The target is a response regulator of citrate/malate metabolism from Cytophagales, possibly a single domain of the full protein. The binding site brings together its N-terminus, nearby loops, its last helix and the tail that follows.

Target sequence: MVLTCGLIEYEPLSVSLMEQYIGRTPGLELVWTCGSAEEAHTHLERYNPDLVFWEVRTLPAAVASILLPIVKYHAGIIVTSAYFPDMIEGLPFRALDYLHKPFSYQQFLRSIDQYRFPPTD

Starting binder, a 122-residue nanobody: QVQLVESGGGLVQAGASLRLSCAASGSVADYTFAVLGWYRQAPGKQRELVAAITQLLGRTNYADSVKGRFTISRDRAKNMVYLQMNSLKPEDTAVYYCNFEFKSKSLDYESWGQGTQVTVSS

Co-folded model of the target and the binder:
């Protein structure tokens, strides 16, 4: 029984870290990786996974309008960023969790565990 | 295919304690993102959630009627789930079922035990 995930991440060391964390986690499968939210459109249309690790690199955060129907109600988006969560505003979706870089394997697991009991607030 | 076997039910007086056990079969990888839980069904009522626990990190959720009295726990190495029931009330009388749940976009899987009777006399 497998949860699928996608990764939106530009920075090569962050991609390598996330691939290591995903590979260490039995029952988690990486189905695509891309370097920008613009590239994610094609992947999300083809493979809308259970979880998406979504990097926010710039403020204010913005999501292309063509993605809105896909992401607005997605229950599995985990935001990753060098910015603290309280600095990230204007996302068109309710993030499952926020991972402030750098984050540990235990913080990564804690975010995924919320997929079973997503936050109410 | 996950198989679940409950044990530990019985007849007790109000205010007593019981511990239910559930043995689960299957591969460890099948359990990583599963939710294990206890449901109960009293005569003439719908089956209701009592407590649930995530296998990954052991996060818990409880029905309001049992908070502070019941504790769910698990032993991942033994594939066991437990329900410690303290301060039992006649209203807790029901058949208690162990449940295994995995939900994803592509798979909605549940498995149920046969149930164990808990009877609480006043």
């Amino acid at each position: 029984m497998v949860l699928t995930c996608g990764l939106i991440e530009y920075e090569p060391l962050s991609v390598s870290l996330m691939e290591q964390y995903i590979g260490r986690t039995p029952g988690l499968e990486l189905v695509w990786t891309c370097g920008s939210a613009e590239e994610a459109h094609t992947h999300l249309e083809r493979y809308n996974p259970d979880l998406v690790f979504w990097e926010v690199r710039t403020l204010p955060a913005a999501v292309a309008s063509i993605l809105l129907p896909i992401v607005k109600y997605h229950a599995g988006i985990i935001v990753t960023s060098a910015y603290f969560p309280d600095m990230i505003e204007g996302l068109p979706f309710r993030a499952l969790d926020y991972l402030h870089k750098p984050f540990s394997y235990q913080q990564f697991l804690r975010s995924i565990d919320q997929y079973r009991f997503p936050p109410t607030d | 295919q996950v198989q679940l076997v409950e044990s530990g039910g019985g007849l007790v007086q109000a205010g007593a304690s019981l511990r239910l056990s559930c043995a689960a079969s299957g591969s460890v990888a099948d359990y990583t993102f599963a939710v294990l839980g206890w449901y109960r069904q009293a005569p003439g009522k719908q089956r209701e959630l009592v407590a649930a626990i995530t296998q990954l990190l052991g996060r818990t959720n409880y029905a309001d009627s049992v908070k502070g009295r019941f504790t769910i726990s698990r032993d991942r190495a033994k594939n066991m789930v437990y329900l410690q029931m303290n301060s039992l009330k006649p209203e807790d009388t029901a058949v208690y079922y162990c449940n295994f749940e995995f939900k994803s976009k592509s798979l909605d899987y549940e498995s149920w035990g046969q149930g164990t009777q808990v009877t609480v006399s006043s």

Numbering runs sequentially along each chain rather than following an antibody scheme. All structures and binding effects here come from computation, not experiment. Each design edits the incumbent, the best binder so far.

At the start, the binder's F33 in CDR1 nestles among target L3, T25, G27, L28 and I112. CDR2 lies along target L109, R110, D113 and F117, while CDR3 reaches the target's N-terminus and its N48–D50 loop.

How would K105N+S106R change the binder's engagement with the target? It is predicted to strengthen it. In CDR3, K105 rests against target N48, P49, D50 and H74. The shorter asparagine keeps a backbone hydrogen bond to D50 and adds bonds to target R116 and the N48 and P49 backbones. S106 has no steady partner, whereas arginine hydrogen-bonds to target Y47. These additions plausibly outweigh two backbone bonds to R116 lost elsewhere. This design becomes the incumbent.

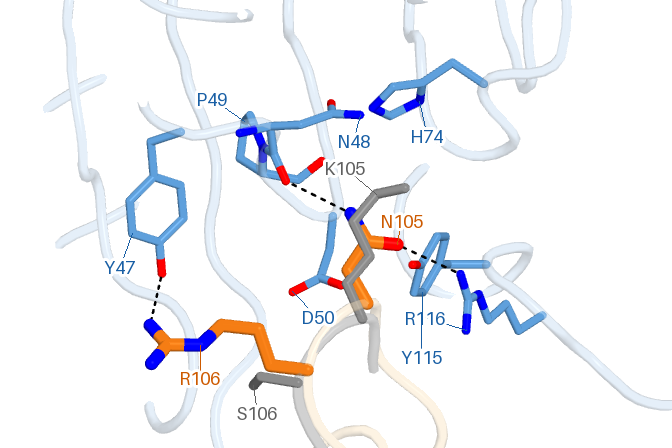
K105N+S106R beside target Y47–D50 and R116, with old side chains gray, new ones orange and target residues blue. Throughout, dashed lines are the polar contacts of just the one model drawn; the text goes by what most predictions agree on, which may be fewer bonds.

Is the D30G+A52S variant predicted to bind more strongly? No, it appears to bind more weakly. Glycine in CDR1 still hydrogen-bonds to target M1, now backbone to backbone, and serine in CDR2 only grazes target F117, as alanine does. Losses elsewhere, including binder N61's bond to the target P118 backbone, may matter more.

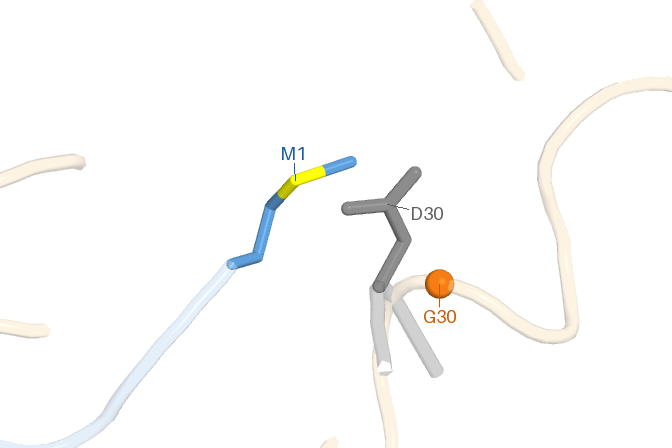
D30G beside target M1.

Is T32P+N61S predicted to improve on the incumbent? Yes, it is a modelled improvement. In CDR1, proline gives up threonine's hydrogen bond to the target P26 backbone. In CDR2, serine loses asparagine's bond to target P118 but lies against F117 and P118. These contacts do not readily explain the gain, although proline may stiffen the loop and binder D30 and Y31 gain contacts with target M1. Both edits are carried forward.

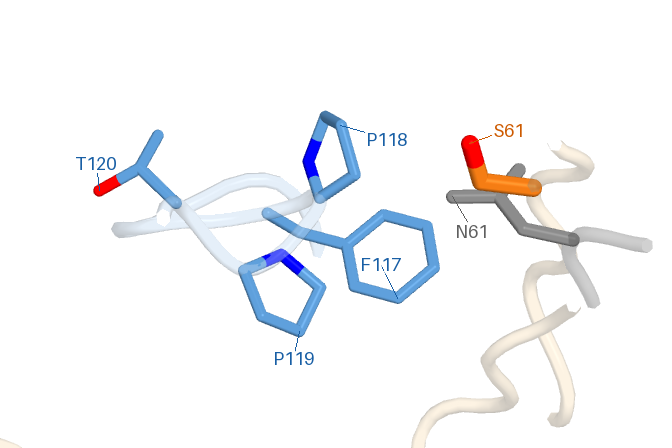
N61S beside target F117–T120.

Is A52L+L57H expected to be better, worse or the same for binding? Far worse, with no reliable placement on the target. In the incumbent's CDR2, A52 fits against target F117 and P119, and L57 covers helix residues L109, R110 and D113. Leucine may crowd the first spot, or the more polar histidine may suit the second poorly.

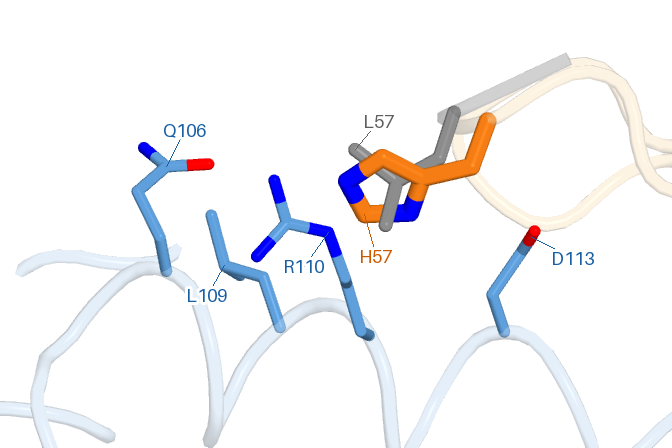
L57H beside target Q106, L109, R110 and D113.

With G58I+N105Q, would you expect a stronger or weaker binder? Much weaker, by prediction. G58 in CDR2 only brushes target D113. Isoleucine reaches L109, R110 and D113, but binder L57 loses the first two, suggesting displacement. Glutamine, one carbon longer than asparagine, keeps the bonds to target P49 and D50 but loses those to N48 and R116.

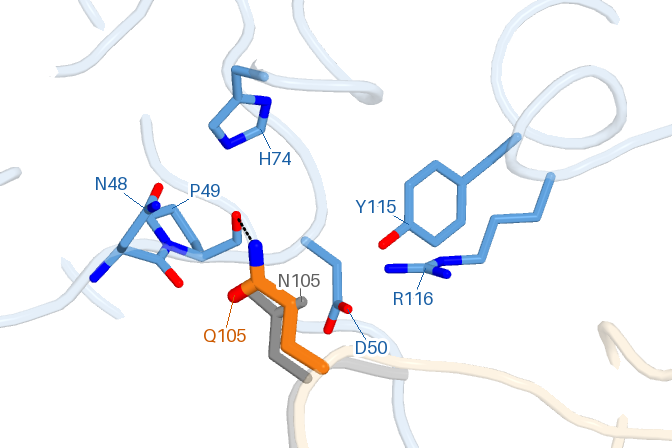
N105Q beside target N48, P49, D50 and R116.

What is the predicted verdict on G58L+N105S: tighter, looser or the same? Far looser, and the complex cannot be modelled with confidence. Leucine again puts bulk where glycine sits near target D113, and serine is probably too short to reproduce asparagine's bonds to target N48, P49 and R116. Either edit could be responsible.

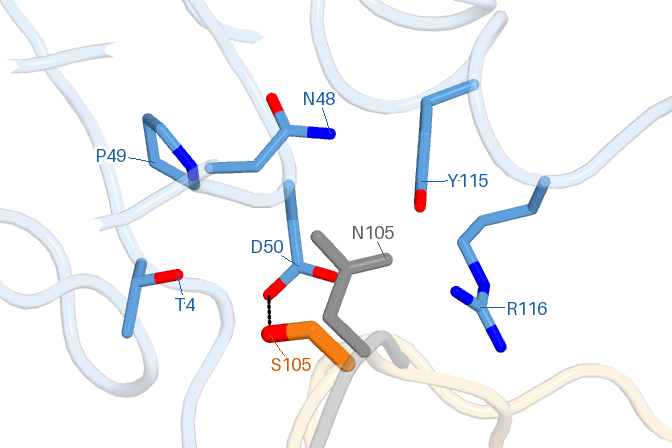
N105S beside target N48, P49, D50 and R116.

How would Y31S+F33M+R59T affect engagement? It is predicted to weaken it. Serine touches target M1, as tyrosine does. Methionine retains most of F33's neighbors and gains a backbone bond to target R116, but loses T25. In CDR2, threonine trades arginine's bond to the target R110 backbone for one to D113 and no longer touches Q114. The shorter reach may contribute.

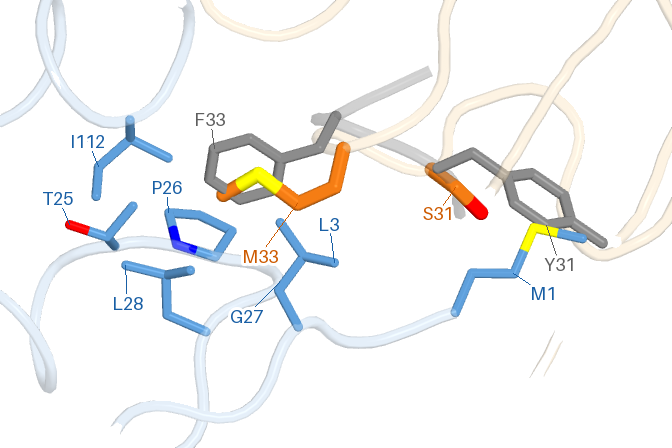
F33M+Y31S beside target M1, L3, T25–L28 and I112.

Is the E101Y+N105Y variant predicted to bind more strongly? No, it appears to bind much more weakly. In CDR3, contact at position 101 moves from target P119 to P118, and binder V35, L49 and A52 also lose P119. Y105 keeps the backbone bond to target D50 but none of asparagine's other hydrogen bonds, suggesting that a large ring fits this polar spot badly.

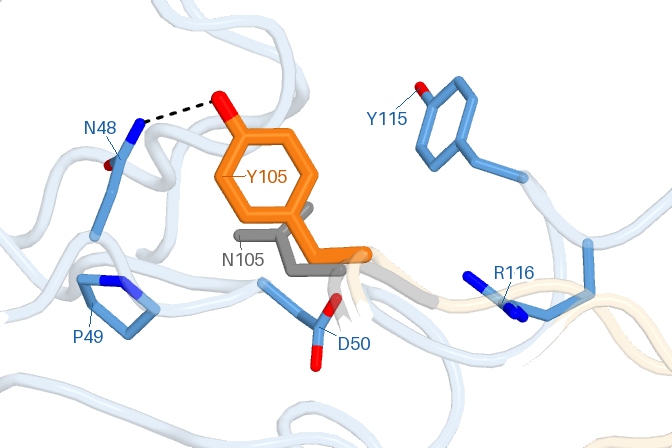
N105Y beside target N48, P49, D50 and R116.

Would Y31V+R59L+F102M be a predicted improvement? No, a step backward. Valine stays against target M1. Leucine touches target R110, D113, Q114 and F117, but its side chain cannot make arginine's hydrogen bond. In CDR3, methionine keeps F102's contacts with target M1 and L3 but loses V2. The lost bond and reduced nonpolar cover could both count.

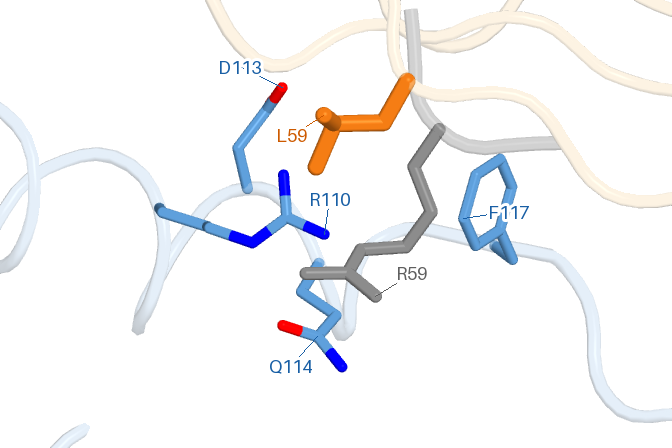
R59L beside target R110, D113, Q114 and F117.

For predicted binding, is Y31G+S61H+E101R better, worse or the same? Better. Glycine gives up Y31's contact with target M1, which binder V28 and F100 now touch. Histidine meets target F117 and P118, as serine does. E101 merely rests on target P119, whereas arginine bonds to the T120 backbone and forms a salt bridge with D121. A positive charge should suit that acidic tail, though its contribution is not isolated. This design is the new incumbent.

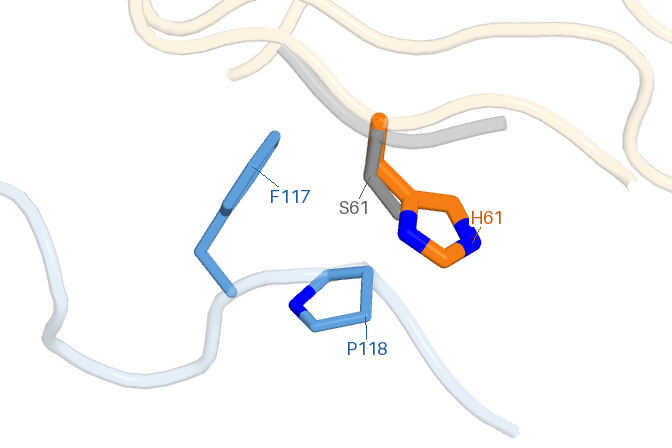
S61H beside target F117 and P118.

Would A52I+L57R give a stronger or weaker binder? The prediction is much weaker, with no dependable binding arrangement. Isoleucine adds branched bulk where alanine meets target F117 and P119. Arginine removes leucine's nonpolar contact with target L109 and could bring a like charge near R110. Crowding and repulsion are both plausible.

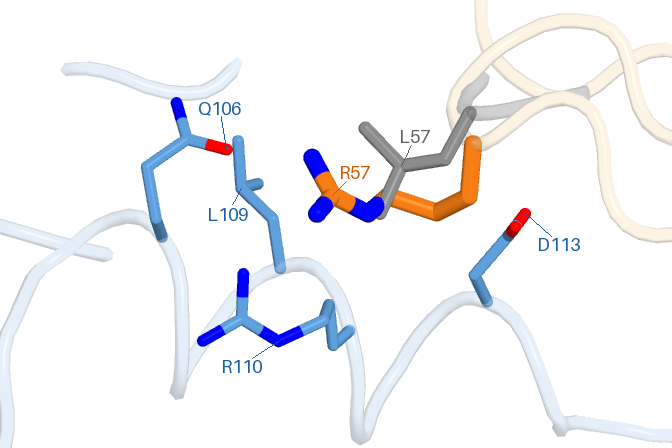
L57R overlaid on the incumbent's pose, beside target Q106, L109, R110 and D113.

Does P32L+F33H+T54S make modelled binding tighter, looser or the same? About the same. Leucine settles against target P26, which proline only skims. Histidine keeps F33's contacts with target L3, G27 and L28, loses I112 and bonds to the P26 backbone. In CDR2, serine preserves threonine's hydrogen bond to target D113. Gains and losses may cancel, and the incumbent stays.

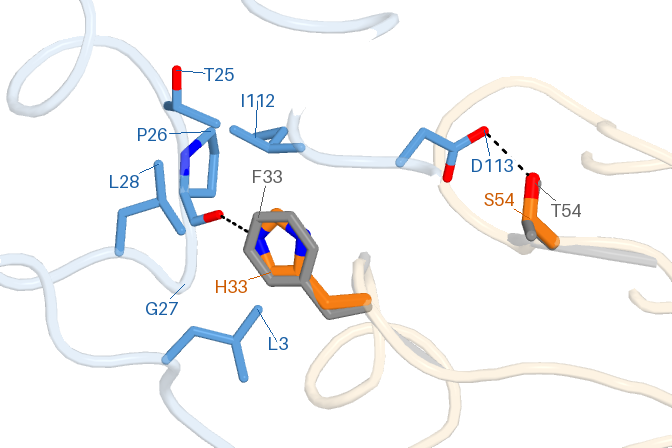
F33H+T54S beside target L3, T25–L28, I112 and D113.

What would F33W+L57N+K103N do to engagement? It is predicted to weaken it greatly, leaving the binder's position unresolved. Tryptophan may overfill F33's niche among target L3, L28 and I112, while N57 puts a polar group where leucine covers target L109. In CDR3, losing K103 removes a like charge near target R116, but also the means for a salt bridge with D121.

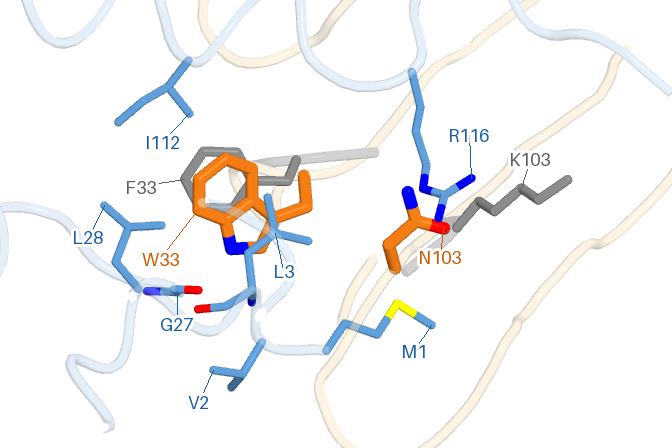
F33W+K103N overlaid on the incumbent's pose, beside target M1–L3, L28, I112 and R116.

Is V28F+L56G predicted to bind more strongly? No, it appears weaker. In CDR1, phenylalanine touches target M1, as valine does. In CDR2, glycine abandons leucine's contacts with target L109 and D113, and binder R59 loses its bond to target R110. A looser hold on the helix is the likely explanation.

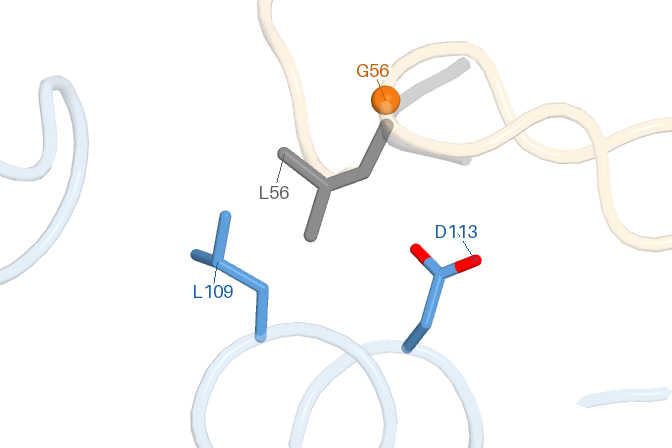
L56G beside target L109 and D113.

Is I53F+S104R predicted to improve on the incumbent? No, it is a large step backward, with no trustworthy model of the complex. I53 in CDR2 only grazes target F117, and S104 in CDR3 lightly touches target V2, L3, D50, Y115 and R116. Light contact need not mean spare room: phenylalanine may distort CDR2, and arginine may crowd its many neighbors.

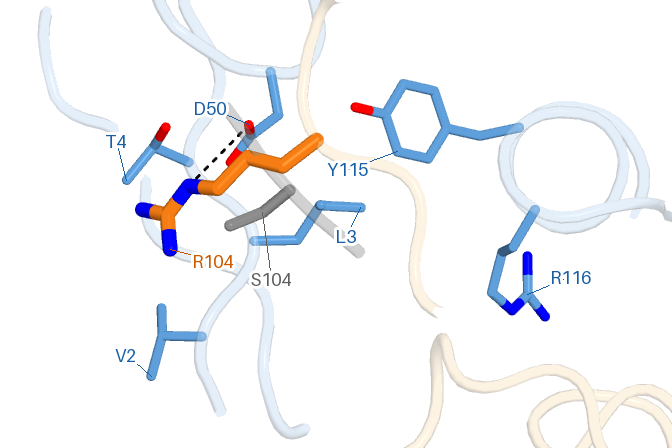
S104R beside target V2, L3, D50, Y115 and R116.

The best design overall carries Y31G+T32P+N61H+E101R+K105N+S106R relative to the start. It is predicted to bind far better, with a confidently modelled interface.

Final sequence: QVQLVESGGGLVQAGASLRLSCAASGSVADGPFAVLGWYRQAPGKQRELVAAITQLLGRTHYADSVKGRFTISRDRAKNMVYLQMNSLKPEDTAVYYCNFRFKSNRLDYESWGQGTQVTVSS

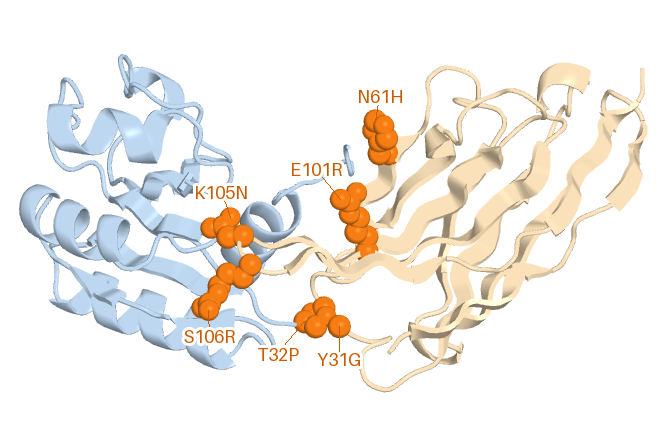
The final complex, with the target pale blue, the binder pale orange and side chains that differ from the start as orange spheres.

What does this target want from a binder? Because the edits come in groups, preferences at single positions remain inferences. The predictions favor nonpolar cover of the target's N-terminal patch by binder F33 and F102, with histidine tolerated at 33 in one combination. Along the target helix, they favor leucines at binder 56 and 57, a small hydroxyl side chain at 54 for target D113, and arginine at 59 for the R110 backbone. In CDR3, they favor N105's compact amide at the target N48–D50 loop, R106 reaching target Y47, and positive charges at 101 and 103 facing target D121.

The predictions argue against added bulk at binder 52, 53, 58 and 104, tryptophan at 33, and stripping the side chain from 56. Every tested replacement of L57 or N105 belongs to a design predicted to bind far worse, so both are best kept.